# Side-chain changes at a nanobody interface with a Photobacterium protein

An acidic surface interspersed with hydrophobic side chains poses two chemical problems. A binder must cover the nonpolar patches, and it must compensate the carboxylates and backbone groups from which it strips water. The target here, the regulator of ribonuclease activity B domain-containing protein from Photobacterium, presented such a surface to a nanobody. All structures and outcomes below were computed, and none was confirmed by experiment.

Target sequence: MKFPHDSDGEVLNRLYQDGFEFSLPTTIEFMVDFNSWPPPDKAIYALQSEFGALEFYQPEDDCLGYVLFTISDILSYELVINTQAKASDLAQEFDGVCEAWGVFIDPYTLN

Starting nanobody: QVQLVESGGGLVQTGDSLRLSCAASGRTLSIREMGWFRQAPGKERELVAAIISSGGSTYYADFAKGRFTISRDNAKNMLYLRMSSLKPEDTAVYYCAADRPFRGLVFYNPVKYWGQGTQVTVSS

Structure prediction before any mutation:
């Protein structure tokens, strides 16, 4: 399986090489960073309406606060790109951006 | 912008120890996690070790456990990898990496910031 040569594609390629099962749904976490904390209610409502339940992680030391949502679906390059773009579109007028995602893998479930 | 600069690589012999350093500069506001990756010729880049979350939890790949130690000095914005009992199989370019918080033991996420790499060559 080949993925584009960018930061998102590199993660997908690493998952593929490590034996990740792309044919089964998995929980994918997305993180929307905000330069100001907390995000305004309008931002929260917009993200919640599109993506459902949100988790909130306040700024700590020199790290931005972020809002986390999850999608349970087949992991694909198109899913992660489109989701980041949609979340960023909803958050950008509130100084938020979605450019982080990931999956949790128990090391005992990799090949 | 964050810049990462590795140093400390070189040519060593099997059984030697080596300490890699990574200096982080620029704005670090979004970075909670730092780690080391390596890439041997003809192989994919692989995670070696990471400091996970603001609490300082660490993760090591199986090949690194017991031989390598990752540490961070936040006051100096430095990340270190102490490698001992080096083997020819450890020959690779070692990259410093920085990203946002991990959630869990092993977490796959895009790495946002990479260093240029430092070559480690272990002769038999």
């Amino acid at each position: 399986m080949k993925f584009p040569h960018d930061s998102d594609g590199e993660v997908l390629n690493r998952l593929y090489q490590d034996g990740f099962e792309f044919s089964l749904p998995t929980t994918i976490e997305f993180m929307v960073d905000f330069n100001s904390w907390p995000p305004p209610d309008k931002a929260i409502y917009a993200l919640q309406s599109e993506f459902g339940a949100l988790e909130f992680y306040q700024p700590e030391d020199d790290c931005l606060g972020y809002v986390l949502f999850t999608i349970s679906d087949i992991l694909s390059y198109e899913l992660v790109i489109n989701t980041q773009a949609k979340a960023s579109d909803l958050a950008q007028e509130f100084d938020g951006v979605c450019e982080a995602w990931g999956v949790f893998i128990d090391p005992y479930t990799l090949n | 912008q964050v810049q990462l600069v590795e140093s400390g690589g070189g040519l060593v012999q099997t059984g030697d120890s080596l300490r890699l350093s990574c200096a982080a500069s620029g704005r670090t506001l979004s970075i909670r996690e730092m780690g080391w990756f390596r890439q041997a010729p003809g192989k994919e880049r692989e995670l070696v070790a990471a400091i996970i979350s603001s609490g300082g939890s660490t993760y090591y790949a199986d090949f690194a456990k017991g031989r390598f130690t990752i540490s961070r000095d936040n006051a100096k914005n430095m990340l270190y990898l102490r490698m001992s009992s080096l083997k020819p199989e450890d020959t690779a370019v070692y990259y410093c990496a920085a990203d946002r918080p991990f959630r869990g033991l092993v977490f796959y996420n895009p790495v946002k910031y990479w260093g240029q790499g430092t070559q480690v060559t272990v002769s038999s």

Residues are numbered sequentially along each chain, without an antibody numbering scheme. In the starting model, CDR3 supplied most of the interface, with further contacts from CDR1 and the framework. Each mutant was made from and compared with the best design so far, called the reference.

## K112N

K112N was, by prediction, a worse binder. Lys112 in CDR3 had formed a salt bridge with target Glu99, and with the shorter, neutral asparagine the nanobody could not be placed reliably. The charge pair may have helped to position the loop.

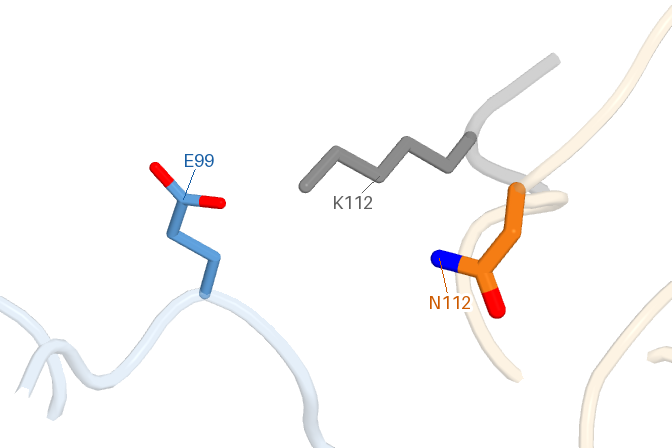
K112N beside target Glu99, with the old side chain gray, the new one orange and the target blue. Each close-up shows one of several predicted models, with close polar atoms joined by dashes; a bond that most other predictions lack is treated as absent in the text.

## R100Y

Incorporating R100Y into the starting design was predicted to reduce affinity. CDR3 Arg100 had paired with target Asp33, a salt bridge that tyrosine cannot make. No dependable complex emerged, so the loss of that pair could not be separated from an effect on loop shape.

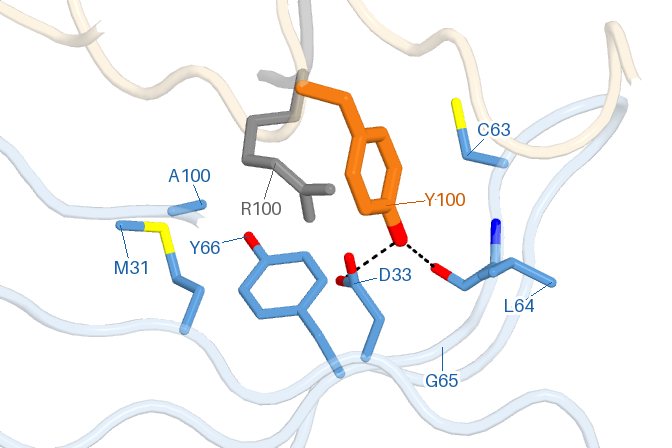
R100Y with target residues including Met31, Asp33 and Tyr66.

## L29R+R103K

The computed binding call for L29R+R103K was a loss. Leu29 in CDR1 had only grazed target Asp62, whereas Arg103 in CDR3 had bridged target Glu29 and Glu55 and rested against Leu68. Lysine keeps the charge but offers less reach and fewer hydrogen bonds. The binding mode became uncertain, however, and either change could have been responsible.

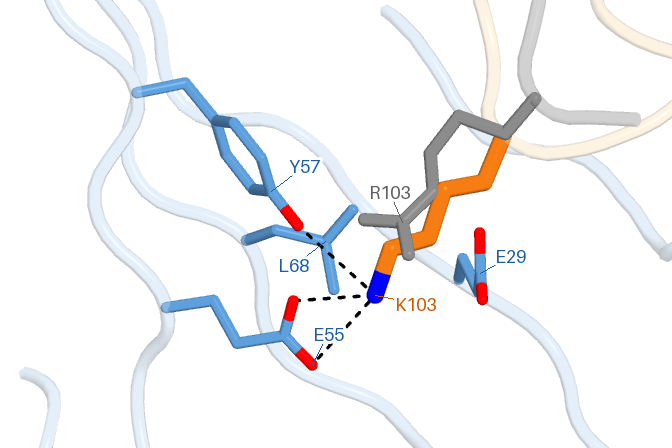
R103K with target Glu29, Glu55, Tyr57 and Leu68.

## V106L+N109A

V106L+N109A was modelled as a better binder and became the reference. In CDR3, Val106 had lain against target Pro107, while leucine found no consistent partner. Asn109 had brushed target Val11, Arg14, Trp101 and Gly102, while Ala109 hydrogen-bonded to Arg14 through its backbone. The smaller side chain may have let the main chain settle closer, although neither change was tested alone.

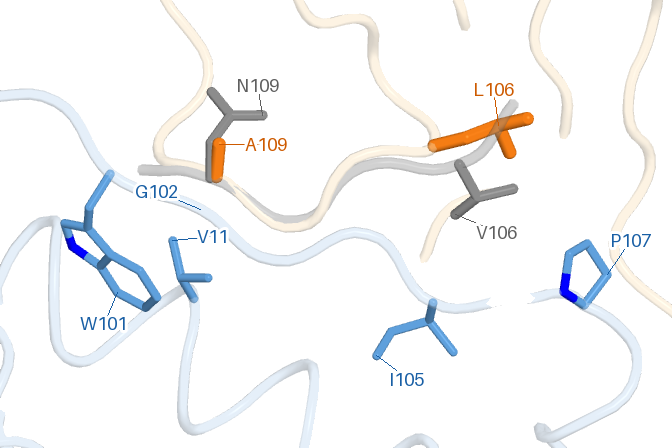
V106L and N109A with target Val11, Trp101, Gly102, Ile105 and Pro107.

## S30V+F102P

Introducing S30V+F102P was expected to lower affinity. In CDR1, valine kept the faint contact of Ser30 with target Asp62 but not with Cys63. In CDR3, Pro102 met target Glu29, Met31 and Trp101, where phenylalanine had no stable contact. Despite further gains nearby, binder Phe107 left target Gly102, Val103 and Phe104, a displacement that may have outweighed them.

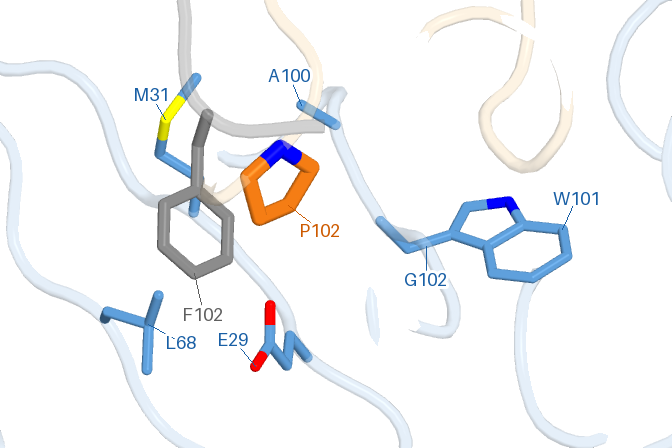
F102P near target Glu29, Met31 and Trp101, with the old binder laid onto the new pose.

## R103Y

The prediction for R103Y was a large loss of binding. In the reference, CDR3 Arg103 formed a salt bridge with target Glu29; the mutant had no well-defined placement. A rigid, neutral ring was presumably a poor substitute for a flexible cation beside this carboxylate.

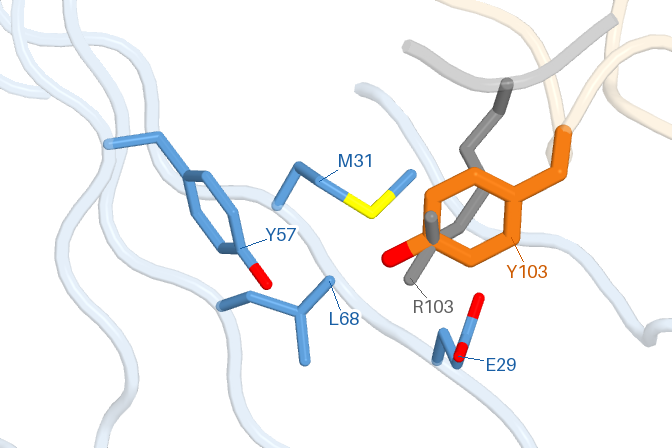
R103Y with target Glu29, Met31, Tyr57 and Leu68.

## F107I

F107I gave a weaker predicted binder. The CDR3 phenylalanine had covered target Glu29, Gly102, Val103 and Phe104. Isoleucine instead touched target Leu110 and made a backbone hydrogen bond to Arg14, as the nanobody shifted and picked up contacts at the target's C-terminus. A flat ring probably fitted over the glycine better than a branched side chain could.

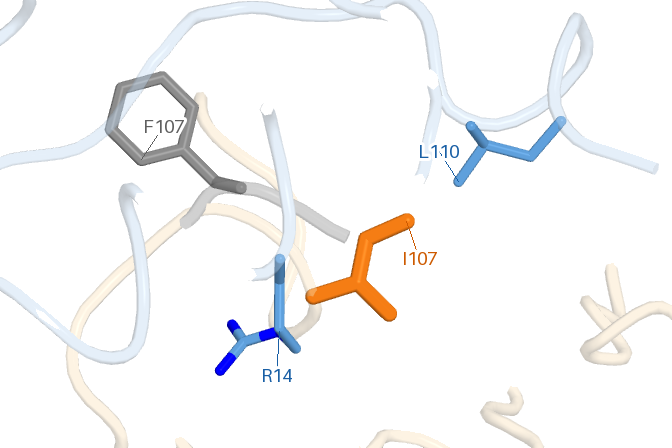
F107I near target Arg14 and Leu110, with the old binder laid onto the new pose.

## Y108A

Incorporating Y108A was predicted to reduce affinity sharply. CDR3 Tyr108 had nestled among target Arg14, Leu15, Asp18 and Ile105, hydrogen-bonded to Asp18 and paired its backbone with that of Val103. Alanine left no credible binding mode, suggesting that the tyrosine anchored the nanobody between the target's helix and loop.

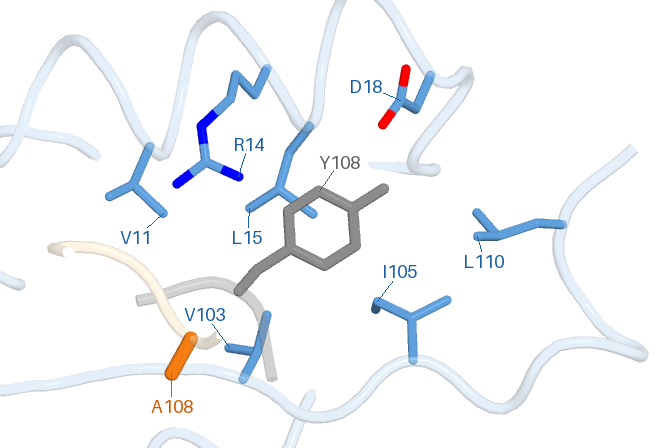
Y108A laid onto the earlier pose, near target Arg14, Leu15, Asp18 and Ile105.

## S30V+F107I

The modelled binding call for S30V+F107I was a loss. Val30 leaned on target Asp61, replacing serine's marginal contacts, while Ile107 again traded the ring's packing for a backbone hydrogen bond to target Arg14. Adding the CDR1 change thus failed to rescue F107I.

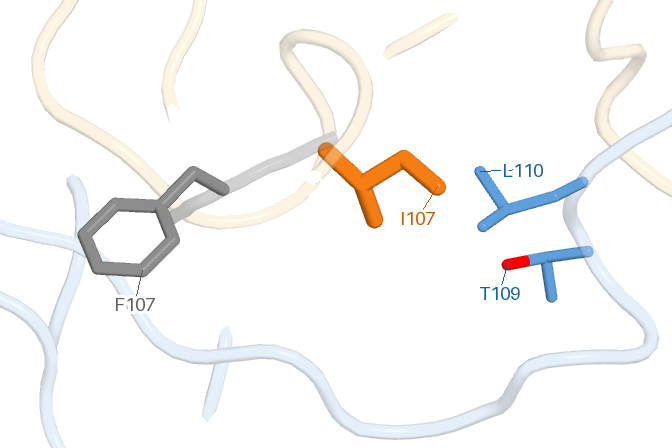
F107I near target Thr109 and Leu110, with the old binder laid onto the new pose.

## S30Y+R103K

S30Y+R103K was computed to be a far worse binder, and its position on the target was unresolved. It put a bulky ring where Ser30 had skimmed target Asp62 and Cys63, and shortened the cation facing target Glu29. Both mutants containing Lys103 had now fared badly, which hinted at a preference for arginine without isolating it.

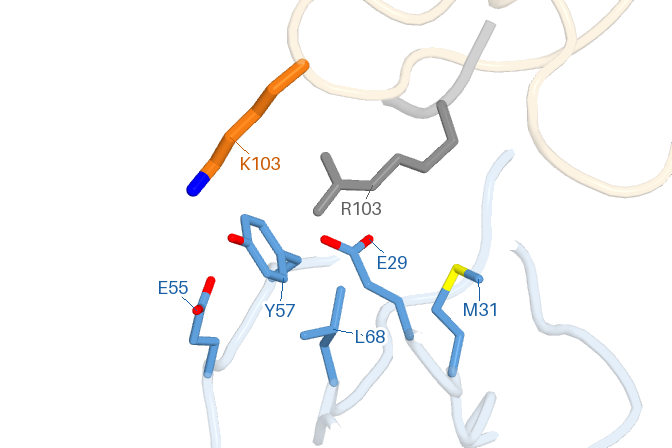
R103K laid onto the earlier pose, near target Glu29, Glu55 and Leu68.

## L29I+R103L

Introducing L29I+R103L was expected to weaken binding. Ile29 retained leucine's contact with target Asp61 and added Asp62. Leu103 gave up the salt bridge to target Glu29 and scarcely reached Phe104. The missing charge was the likelier cause, in keeping with R103Y.

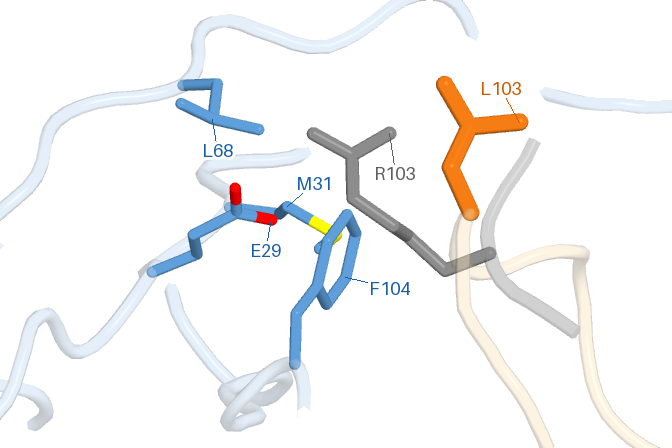
R103L with target Glu29, Met31, Leu68 and Phe104.

## R100Y in the V106L+N109A background

The predicted call for R100Y in this background was a large gain, and the change was carried forward. Tyr100 lost the salt bridge to target Asp33 and made no lasting contact of its own. In the framework, Lys43 gained packing against target Gln17, and Glu44 against Arg14 and Gln17, while Arg45 lost its bridge to target Glu10.

These contacts did not readily explain so large a gain, which may have arisen indirectly through loop conformation. The same change had been unfavorable in the starting design, so its effect depended on the surrounding CDR3 sequence.

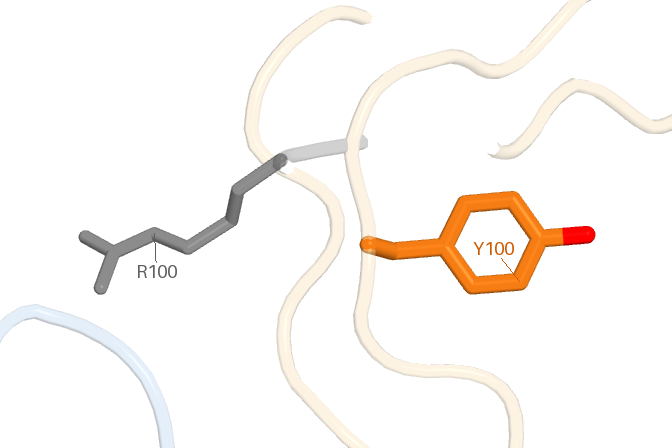
R100Y, with the old binder laid onto the new pose and no target residue close enough to draw.

## F107I in the Tyr100 background

F107I was modelled here as a much worse binder. The ring's packing on target Glu29 and Gly102 to Phe104 gave way to a glancing contact with Arg14. The nanobody shifted, and its Arg32, Lys43 and Glu44 each lost a contact, suggesting that Phe107 helped to orient the whole interface.

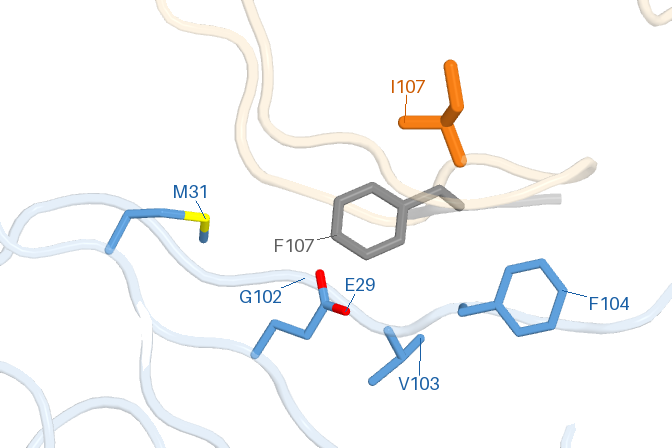
F107I with target Glu29, Met31, Gly102, Val103 and Phe104.

## F107R

Incorporating F107R was predicted to reduce affinity greatly. Arginine abandoned the ring's contacts for a salt bridge with target Asp18 and a backbone hydrogen bond to Arg14. As the nanobody moved, its Arg45 regained target Glu10, but CDR3 lost packing on target Met31 and Phe104 and a backbone bond to Ile105. New charge pairs apparently could not repay the disrupted fit.

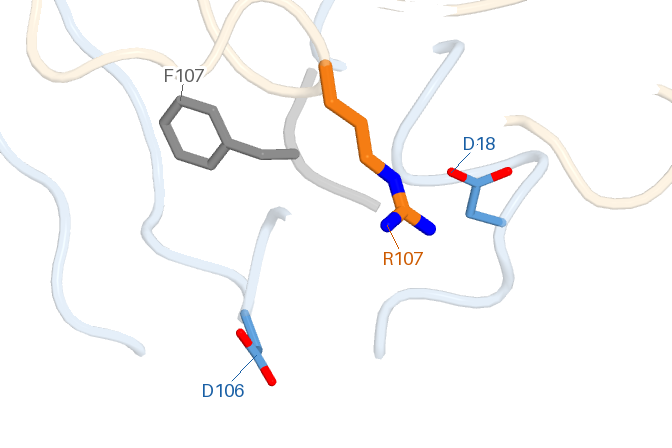
F107R near target Asp18 and Asp106, with the old binder laid onto the new pose.

## L106K

The computed binding call for L106K was a gain, making this mutant the reference. By this stage, CDR3 Leu106 paired its backbone with target Ile105 and touched Pro107. Lysine preserved the backbone bond, packed against Ile105 instead and formed a salt bridge with target Asp106. It probably suited the site because its methylene chain could cover nonpolar surface while its amine reached the acid.

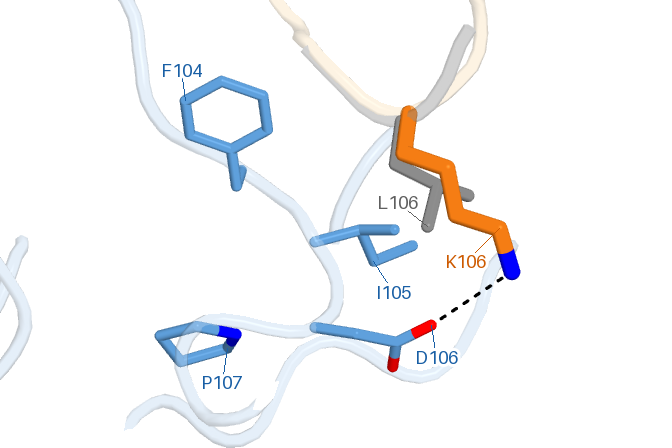
L106K with target Phe104, Ile105, Asp106 and Pro107.

## Y108I

Y108I yielded a far weaker predicted binder. Isoleucine kept the contacts with target Leu15 and Ile105 and the backbone bond to Val103, but lost Arg14 and Asp18, including the hydrogen bond to the latter. Framework Glu44 also lost contacts with the target helix. Hydrophobicity alone therefore seemed insufficient without tyrosine's length and hydroxyl.

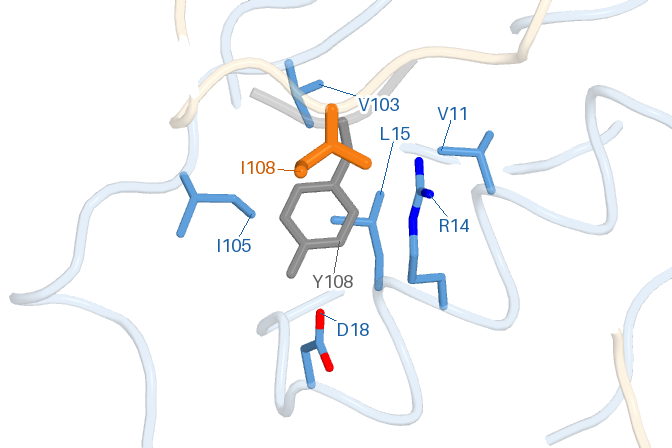
Y108I with target residues including Arg14, Leu15, Asp18 and Ile105.

## A109I

Introducing A109I was expected to lower affinity severely. CDR3 Ala109 had made a backbone hydrogen bond to target Arg14, whereas the mutant could not be positioned with confidence. The β-branched side chain may have crowded a close approach, consistent with the earlier gain when alanine replaced asparagine alongside V106L.

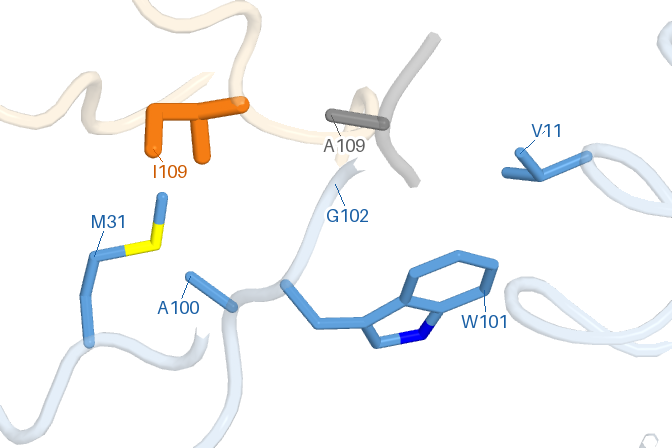
A109I laid onto the earlier pose, near target Val11, Trp101 and Gly102.

## R100Y+V106K+N109A

The best design carried R100Y+V106K+N109A, with position 106 reached by way of leucine. It was predicted to bind far better than the starting nanobody, through a confidently modelled interface.

Final sequence: QVQLVESGGGLVQTGDSLRLSCAASGRTLSIREMGWFRQAPGKERELVAAIISSGGSTYYADFAKGRFTISRDNAKNMLYLRMSSLKPEDTAVYYCAADYPFRGLKFYAPVKYWGQGTQVTVSS

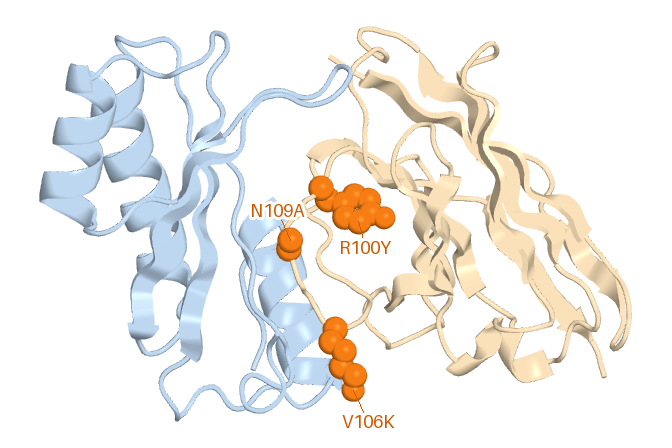
The final complex, with the target pale blue, the binder pale orange and the changed side chains as orange spheres.

For this target, the predictions favored an interface carried by CDR3. Its core was two binder aromatics: Phe107 over target Gly102 to Phe104, and Tyr108 reaching Asp18 while pairing its backbone with Val103. Around them, the models favored cations facing target acids, with Arg103 at Glu29, Lys106 at Asp106 and Lys112 at Glu99. Binder position 109 did best as a small residue, and tyrosine helped at 100 only after V106L+N109A. Binder Pro101, Pro110, Lys43 and Glu44 added packing but were never varied.

The predictions disfavored replacing either core aromatic, removing the charge at binder position 103 or 112, and adding bulk at 109. New contacts, even salt bridges, were not favored when they came at the cost of the core's fit.